Student: The target is a SnoaL-like domain-containing protein from Streptomyces: MTEHPTPLHTLYGRWLEDLWNGDPSVAAEIVSPDFVGHWPDHEVHGPDGLAAAVRETHAMFDGVSFTLAVGPLVDGDMVAGRWIGSGKSRQGTARFIGNDILRARDGLFTEYWVATVVLP

The starting design is a 92-residue minibinder: SIKLNKKAKNAEEMAKIIVEELKRLFKNVKIDVEDAKKKGYIIINAVIIFDDDDDDDEENAYELVQALREKGIAFYVQEEKNKVSIIIAIRR

Here is the predicted structure of the unmutated complex.
């Protein structure tokens, strides 16, 4: 039995810690130029679109933190993880949960599906 | 109809249009506008208190959200009983 991370486990760690919890400008190191992100009501394209989505989140909430709750699970070129998120706005502390599904090619994520909900 | 189709020259003008629409659509709304210059956004925080006697509030909130989405303006909505909180991020 091995517990060492694979390349995709490591890449997902960067997705959460370096990108979403960190610096939006690292997006091009994590996703491919042809990246497509599927949010419930819109799509995000490429590293620049992803960086913008992260910047928007950081603009709306102070002290944003996403913490892995389940996974990541890796099967072939697919990664799945469940996270818990929090941040602070003028209305108080917001809490989120979400599930990530990502597809990778050549060491970069190429496609992303997110389902998320706000906790009471 | 929501009047977000007005042309805006910049983020400040768009923010004014959105604030005017919020005031037009909702009689009980508290609005705070923050200029997050270092982040490159103007942030509108709106808290809408639904009046028991005004059945248009829910429909107007839904239509506002759809108009923001069609304009590509980022927002976050939290719904509670008789209250809706909206955060709107307008990129400079």
């Amino acid at each position: 039995m091995t517990e060492h991370p694979t390349p995709l486990h490591t890449l997902y760690g960067r997705w959460l810690e370096d990108l979403w919890n960190g610096d939006p400008s690292v997006a091009a190191e994590i996703v491919s130029p042809d990246f497509v992100g599927h949010w419930p009501d819109h799509e995000v394209h490429g590293p620049d679109g992803l960086a913008a989505a992260v910047r928007e989140t950081h603009a709306m909430f102070d002290g944003v933190s996403f913490t892995l709750a389940v996974g990541p699970l890796v099967d072939g070129d697919m990664v799945a993880g469940r996270w818990i998120g929090s941040g602070k706005s003028r209305q108080g502390t917001a809490r989120f949960i979400g599930n990530d599904i990502l597809r990778a090619r050549d060491g970069l994520f190429t496609e992303y599906w997110v389902a998320t909900v706000v906790l009471p | 109809s929501i009047k977000l189709n007005k042309k805006a020259k910049n983020a400040e003008e768009m923010a004014k249009i959105i604030v005017e629409e919020l005031k037009r659509l909702f009689k009980n709304v508290k609005i705070d506008v923050e200029d997050a210059k270092k982040k490159g956004y103007i942030i509108i925080n709106a808290v809408i208190i639904f009046d028991d006697d005004d059945d248009d509030d829910e429909e107007n909130a839904y239509e506002l959200v759809q108009a923001l989405r069609e304009k590509g303006i980022a927002f976050y909505v939290q719904e509670e009983k008789n209250k809706v909180s909206i955060i709107i991020a307008i990129r400079r």

Where do they meet?

Tutor: The binder's sheet lies against the target's helix from R55 to M60 and nearby F61, F96 and V118. Around these sit the target's charged D41 and D62 and a loop carrying S89, R90 and Q91. Every structure and effect here is predicted, and none is measured.

Student: In which direction does the binder mutant Y41K, N45W, R69N push binding?

Tutor: Sharply downward, in the prediction. Originally Y41 rests on target R55, E56 and A59, N45 touches target R90, and R69 forms a salt bridge with target D41. The mutant cannot be placed reliably. Losing the ring or the salt bridge may be responsible, as may tryptophan's bulk.

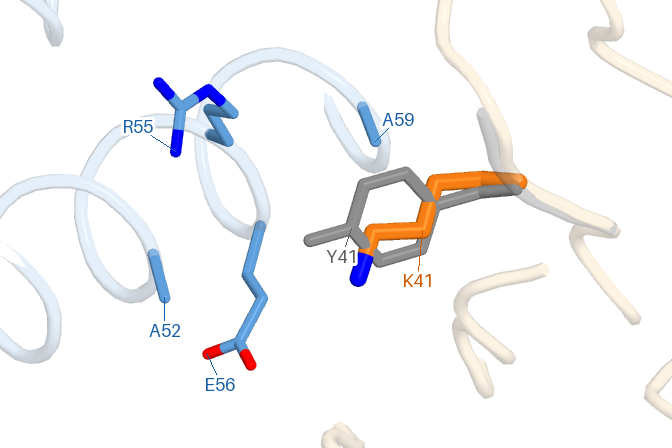
Y41K overlaid on the earlier pose, with the old side chain gray, the new one orange, and target A52, R55, E56 and A59 blue. Throughout, dashed lines are the polar contacts of just the one model drawn; the text follows the consensus of the predictions, so the two can differ.

Student: Do R24K, E70Q and V77I make it a weaker binder?

Tutor: No, predicted binding is about the same. None of the original residues holds a steady contact with the target. I77 now grazes target V118, while binder N45 slips off target R90. The starting sequence remains the working design.

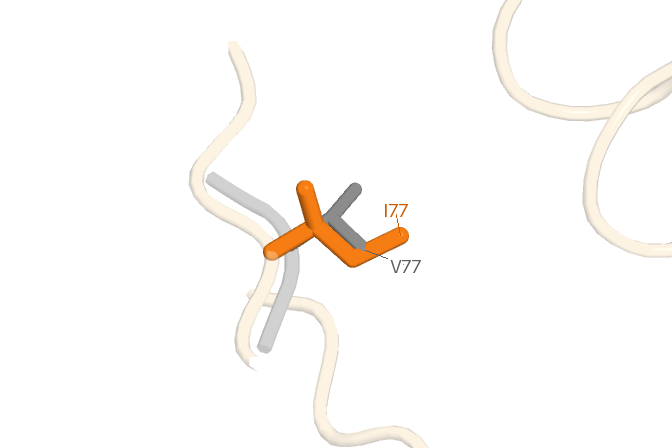
V77I, with no target residue near enough to draw.

Student: Do Y41M, I86W and I87N strengthen or weaken the complex?

Tutor: They are predicted to weaken it greatly, leaving no dependable pose. On strand 4, I86 only brushes target Q91, but I87 sits against target M60 and F61. Polar asparagine probably suits that greasy patch poorly, though the other substitutions could contribute.

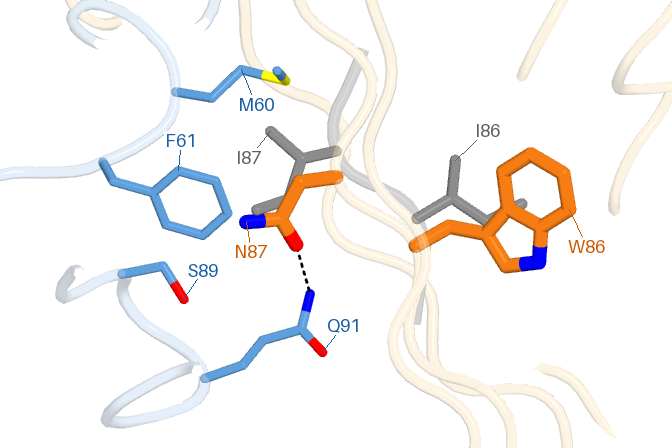
I87N and I86W with target M60, F61, S89 and Q91.

Student: Which way do A74V, S85R and I87Q push binding?

Tutor: Far downward, by the computation, and the placement is uncertain. Again a polar amide replaces I87. Larger residues might also crowd target E56, which A74 touches, or target Q91, which S85 skims.

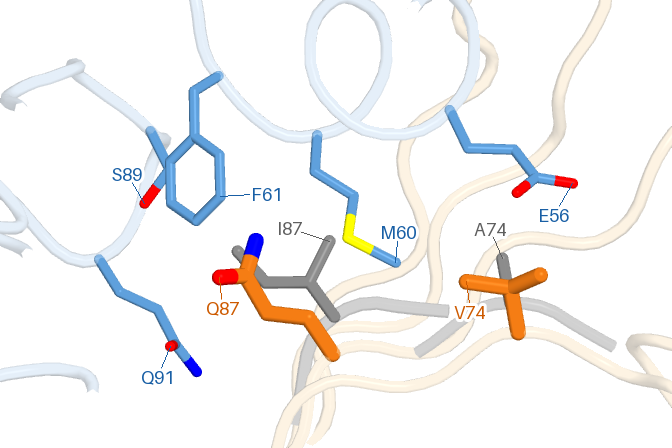
I87Q and A74V with target E56, M60, F61, S89 and Q91.

Student: Do Y41F, N45F and Y76F make a weaker binder?

Tutor: No, a stronger one is predicted, and it becomes the working design. F41 keeps the tyrosine's contacts with the target helix, and F45 reaches target Q91 as well as R90. On strand 3, F76 retains target F61, F96 and V118 and adds A94. Binder R91 also gains a salt bridge to target E56. Shedding hydroxyls may suit these largely nonpolar contacts, but no substitution can be credited alone.

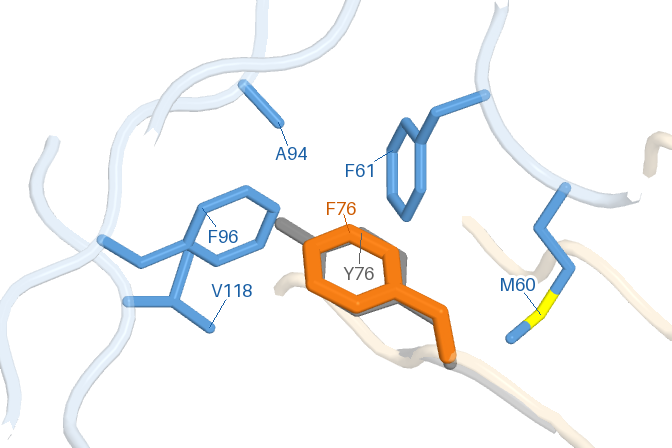
Y76F with target M60, F61, A94, F96 and V118.

Student: Do E34F, I43F and S85Y strengthen or weaken that complex?

Tutor: They weaken the modelled complex severely, and no trustworthy pose emerges. E34F removes a salt bridge to target R90. Rings may also fit badly where I43 meets target A59 and S85 approaches target Q91.

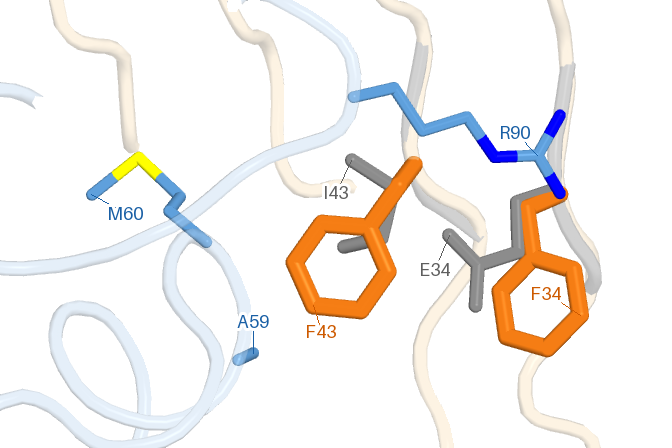
E34F and I43F overlaid on the earlier pose, with target A59, M60 and R90.

Student: Where do F41M, F45Q and R91L send binding?

Tutor: Steeply downward, in the prediction. Strand 2 loses its rings against the target's helix and R90 loop, and leucine cannot replace R91's salt bridge to target E56. With the pose unresolved, it is unclear which loss matters most.

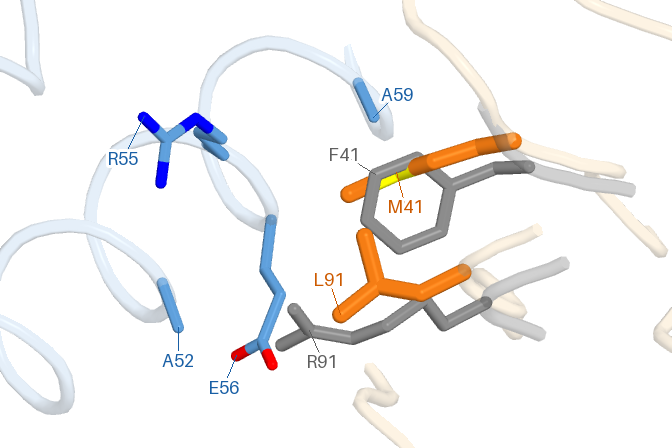
F41M and R91L with target A52, R55, E56 and A59.

Student: Is the binder weaker with E34K, Q78L and A89R?

Tutor: Yes, it is predicted to be much weaker, with no settled placement. Lysine puts a positive charge where E34 pairs with target R90. Arginine may not fit where small A89 meets target M60. Q78 touches target V118 and hydrogen-bonds to the backbone of target L119, a bond leucine's side chain cannot make.

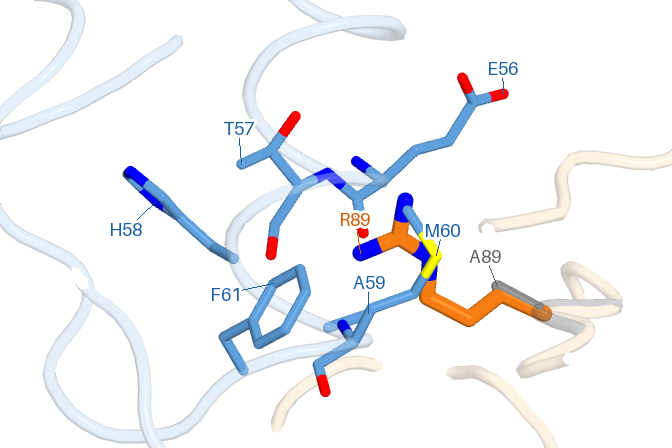
A89R overlaid on the earlier pose, with target E56 through F61.

Student: Do D32Q, K39T and A74I strengthen or weaken the complex?

Tutor: They are expected to weaken it greatly. Neutral residues replace D32, which pairs with target R90, and K39, which pairs with target D62 and hydrogen-bonds to the backbone of target H58. Isoleucine adds bulk beside target E56. Any of these could matter, as the mutant's pose is unreliable.

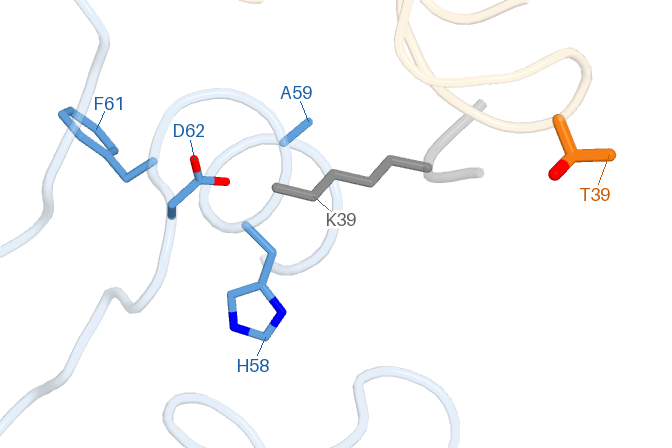
K39T overlaid on the earlier pose, with target H58, A59, F61 and D62.

Student: In which direction do A36K and F75N push binding?

Tutor: Upward, in the prediction, so both join the working design. A36, on strand 1, has no stable target contact. Lysine reaches target A59, hydrogen-bonds to its backbone and takes over the salt bridge to target D62 from binder K39. Position 75 only grazes target M60 either way. Elsewhere, F45 gains contact with target S89, and I86 loses a backbone hydrogen bond to target Q91. Lysine's reach and charge plausibly explain the gain, though it is not tested alone.

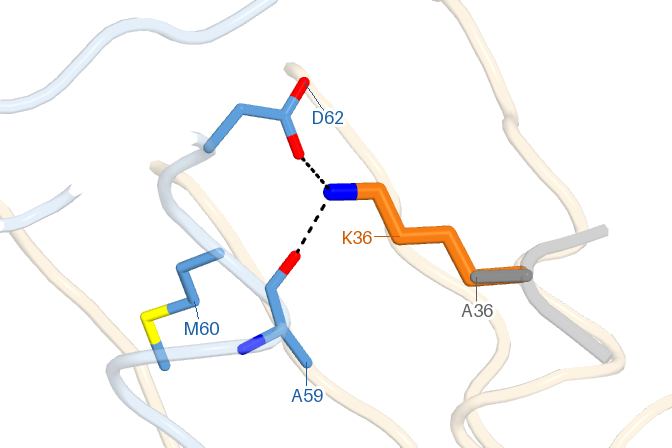
A36K with target A59, M60 and D62.

Student: Do E34K, F41N and I87V make this a weaker binder?

Tutor: Yes, far weaker as modelled, and its position becomes uncertain. The charge facing target R90 is reversed, the ring on the target helix disappears, and less side chain is left to cover target M60 and F61. Even the conservative valine cannot be judged separately here.

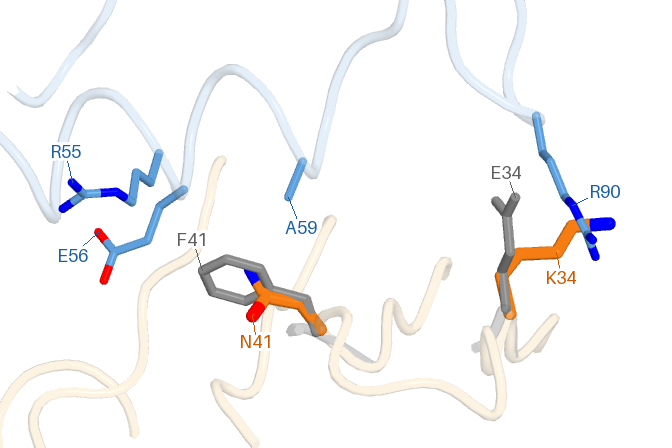
F41N and E34K overlaid on the earlier pose, with target R55, E56, A59 and R90.

Student: Do K36M, S85G and R91L tighten or loosen the complex?

Tutor: They are predicted to loosen it greatly, with no convincing pose. Methionine and leucine lack the charges that let K36 and R91 pair with target D62 and E56. Flexible glycine may also destabilize strand 4.

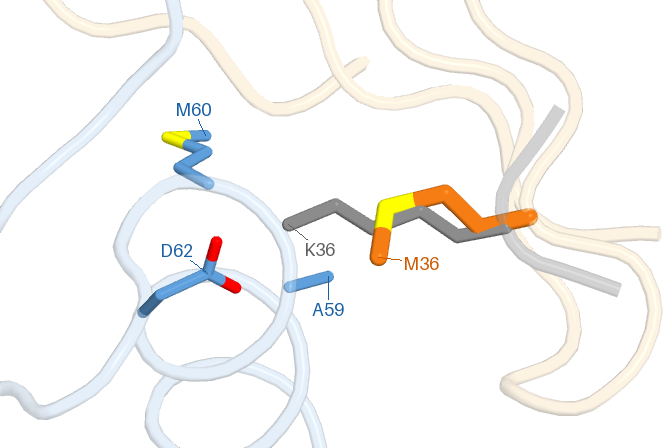
K36M overlaid on the earlier pose, with target A59, M60 and D62.

Student: Which way do V65R, V77A and I86L move binding?

Tutor: Upward, by the computation, and all enter the working design. L86 restores the backbone hydrogen bond to target Q91, perhaps by subtly shifting the strand, since the side chain takes no part in that bond. On helix 2, R65 just reaches target D41, and R69 gains a hydrogen bond to target H42. Position 77 still only brushes target V118. The contacts do not single out one cause.

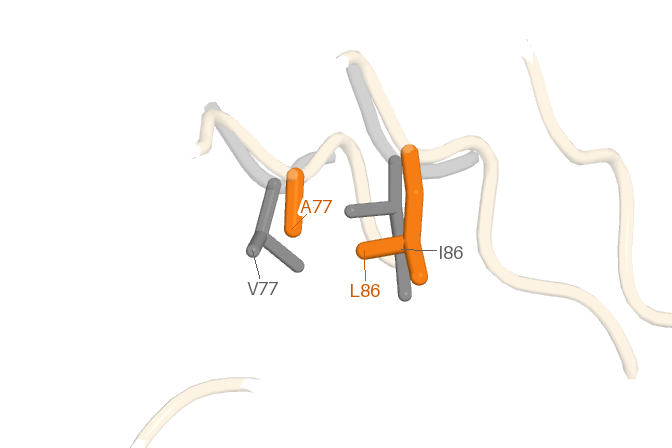
I86L and V77A, with no target residue near enough to draw.

Student: Do K36R, F41N and L86F weaken the binder?

Tutor: Yes, predicted binding falls a long way. R36 keeps the lysine's contacts and adds a hydrogen bond to the backbone of target F61, while F86 keeps its bond to target Q91. But N41 touches only target A59, giving up R55 and E56. Despite some gains elsewhere, K39 loses its bond to target H58, and E34 and F45 lose some packing on the target's R90 loop. The missing ring at 41 is the likeliest cause, though it is not isolated.

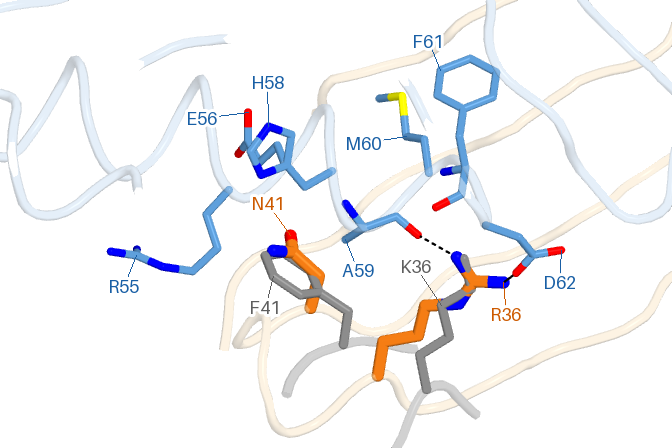
K36R and F41N with target R55, E56 and H58 through D62.

Student: Do D32E and F45Y strengthen or weaken the complex?

Tutor: Neither, to judge by the prediction, so the working design stays. The longer acid still pairs with target R90. Tyrosine still lies against target R90 and Q91, though no longer S89. Keeping the charge and most of the packing seems sufficient.

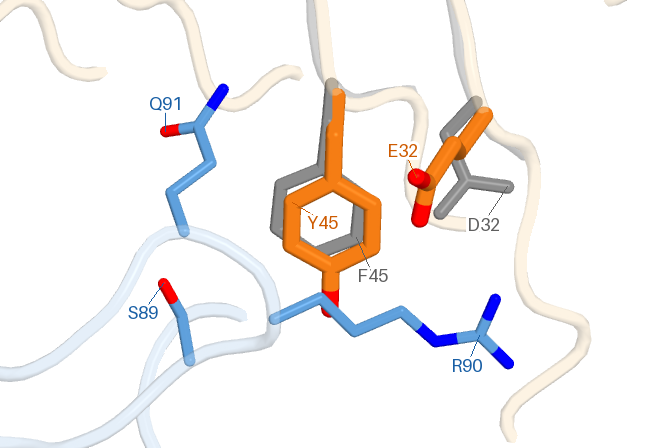
F45Y and D32E with target S89, R90 and Q91.

Student: In which direction do D32E, F45N and Q78A push binding?

Tutor: Predicted binding stays roughly put, and these are not carried forward. E32 keeps the salt bridge to target R90, N45 touches only that arginine, and A78 still meets target V118. So the ring at 45 and the amide at 78 appear dispensable in this setting.

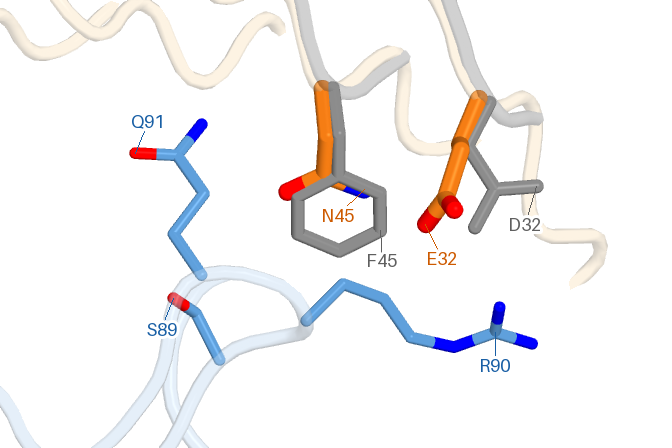
F45N and D32E with target S89, R90 and Q91.

Student: Which design is best overall?

Tutor: The one carrying A36K, Y41F, N45F, V65R, F75N, Y76F, V77A and I86L, which is predicted to bind far better than the start: SIKLNKKAKNAEEMAKIIVEELKRLFKNVKIDVEDKKKKGFIIIFAVIIFDDDDDDDEENAYELRQALREKGIANFAQEEKNKVSLIIAIRR

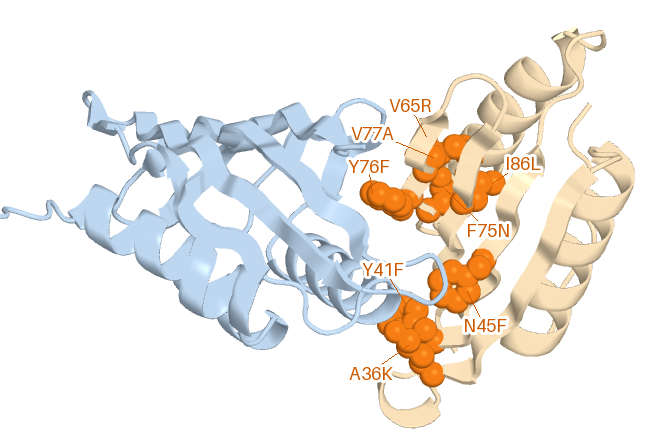
The final complex, with the target pale blue, the binder pale orange and side chains that differ from the start as orange spheres.

Student: What does this target want from a binder?

Tutor: The predictions favor a nonpolar center on the binder's sheet: phenylalanine at 41 against the target helix, phenylalanine at 76 against target F61, F96 and V118, and I43, I87 and small A89 over target A59 to F61. Around it they favor complementary polar groups: acids at 32 and 34 for target R90, lysines at 36 and 39 for target D62 and the helix backbone, and R69 near target D41 and H42. Strand 4 does well lying close enough for L86's backbone to bond with target Q91, while position 45 tolerates some variety.

The substitutions come in groups, so the warnings are inferences too. The predictions disfavor removing the ring at 41, making 87 polar, cancelling or reversing the paired charges, and adding bulk at 43, 74 or 89.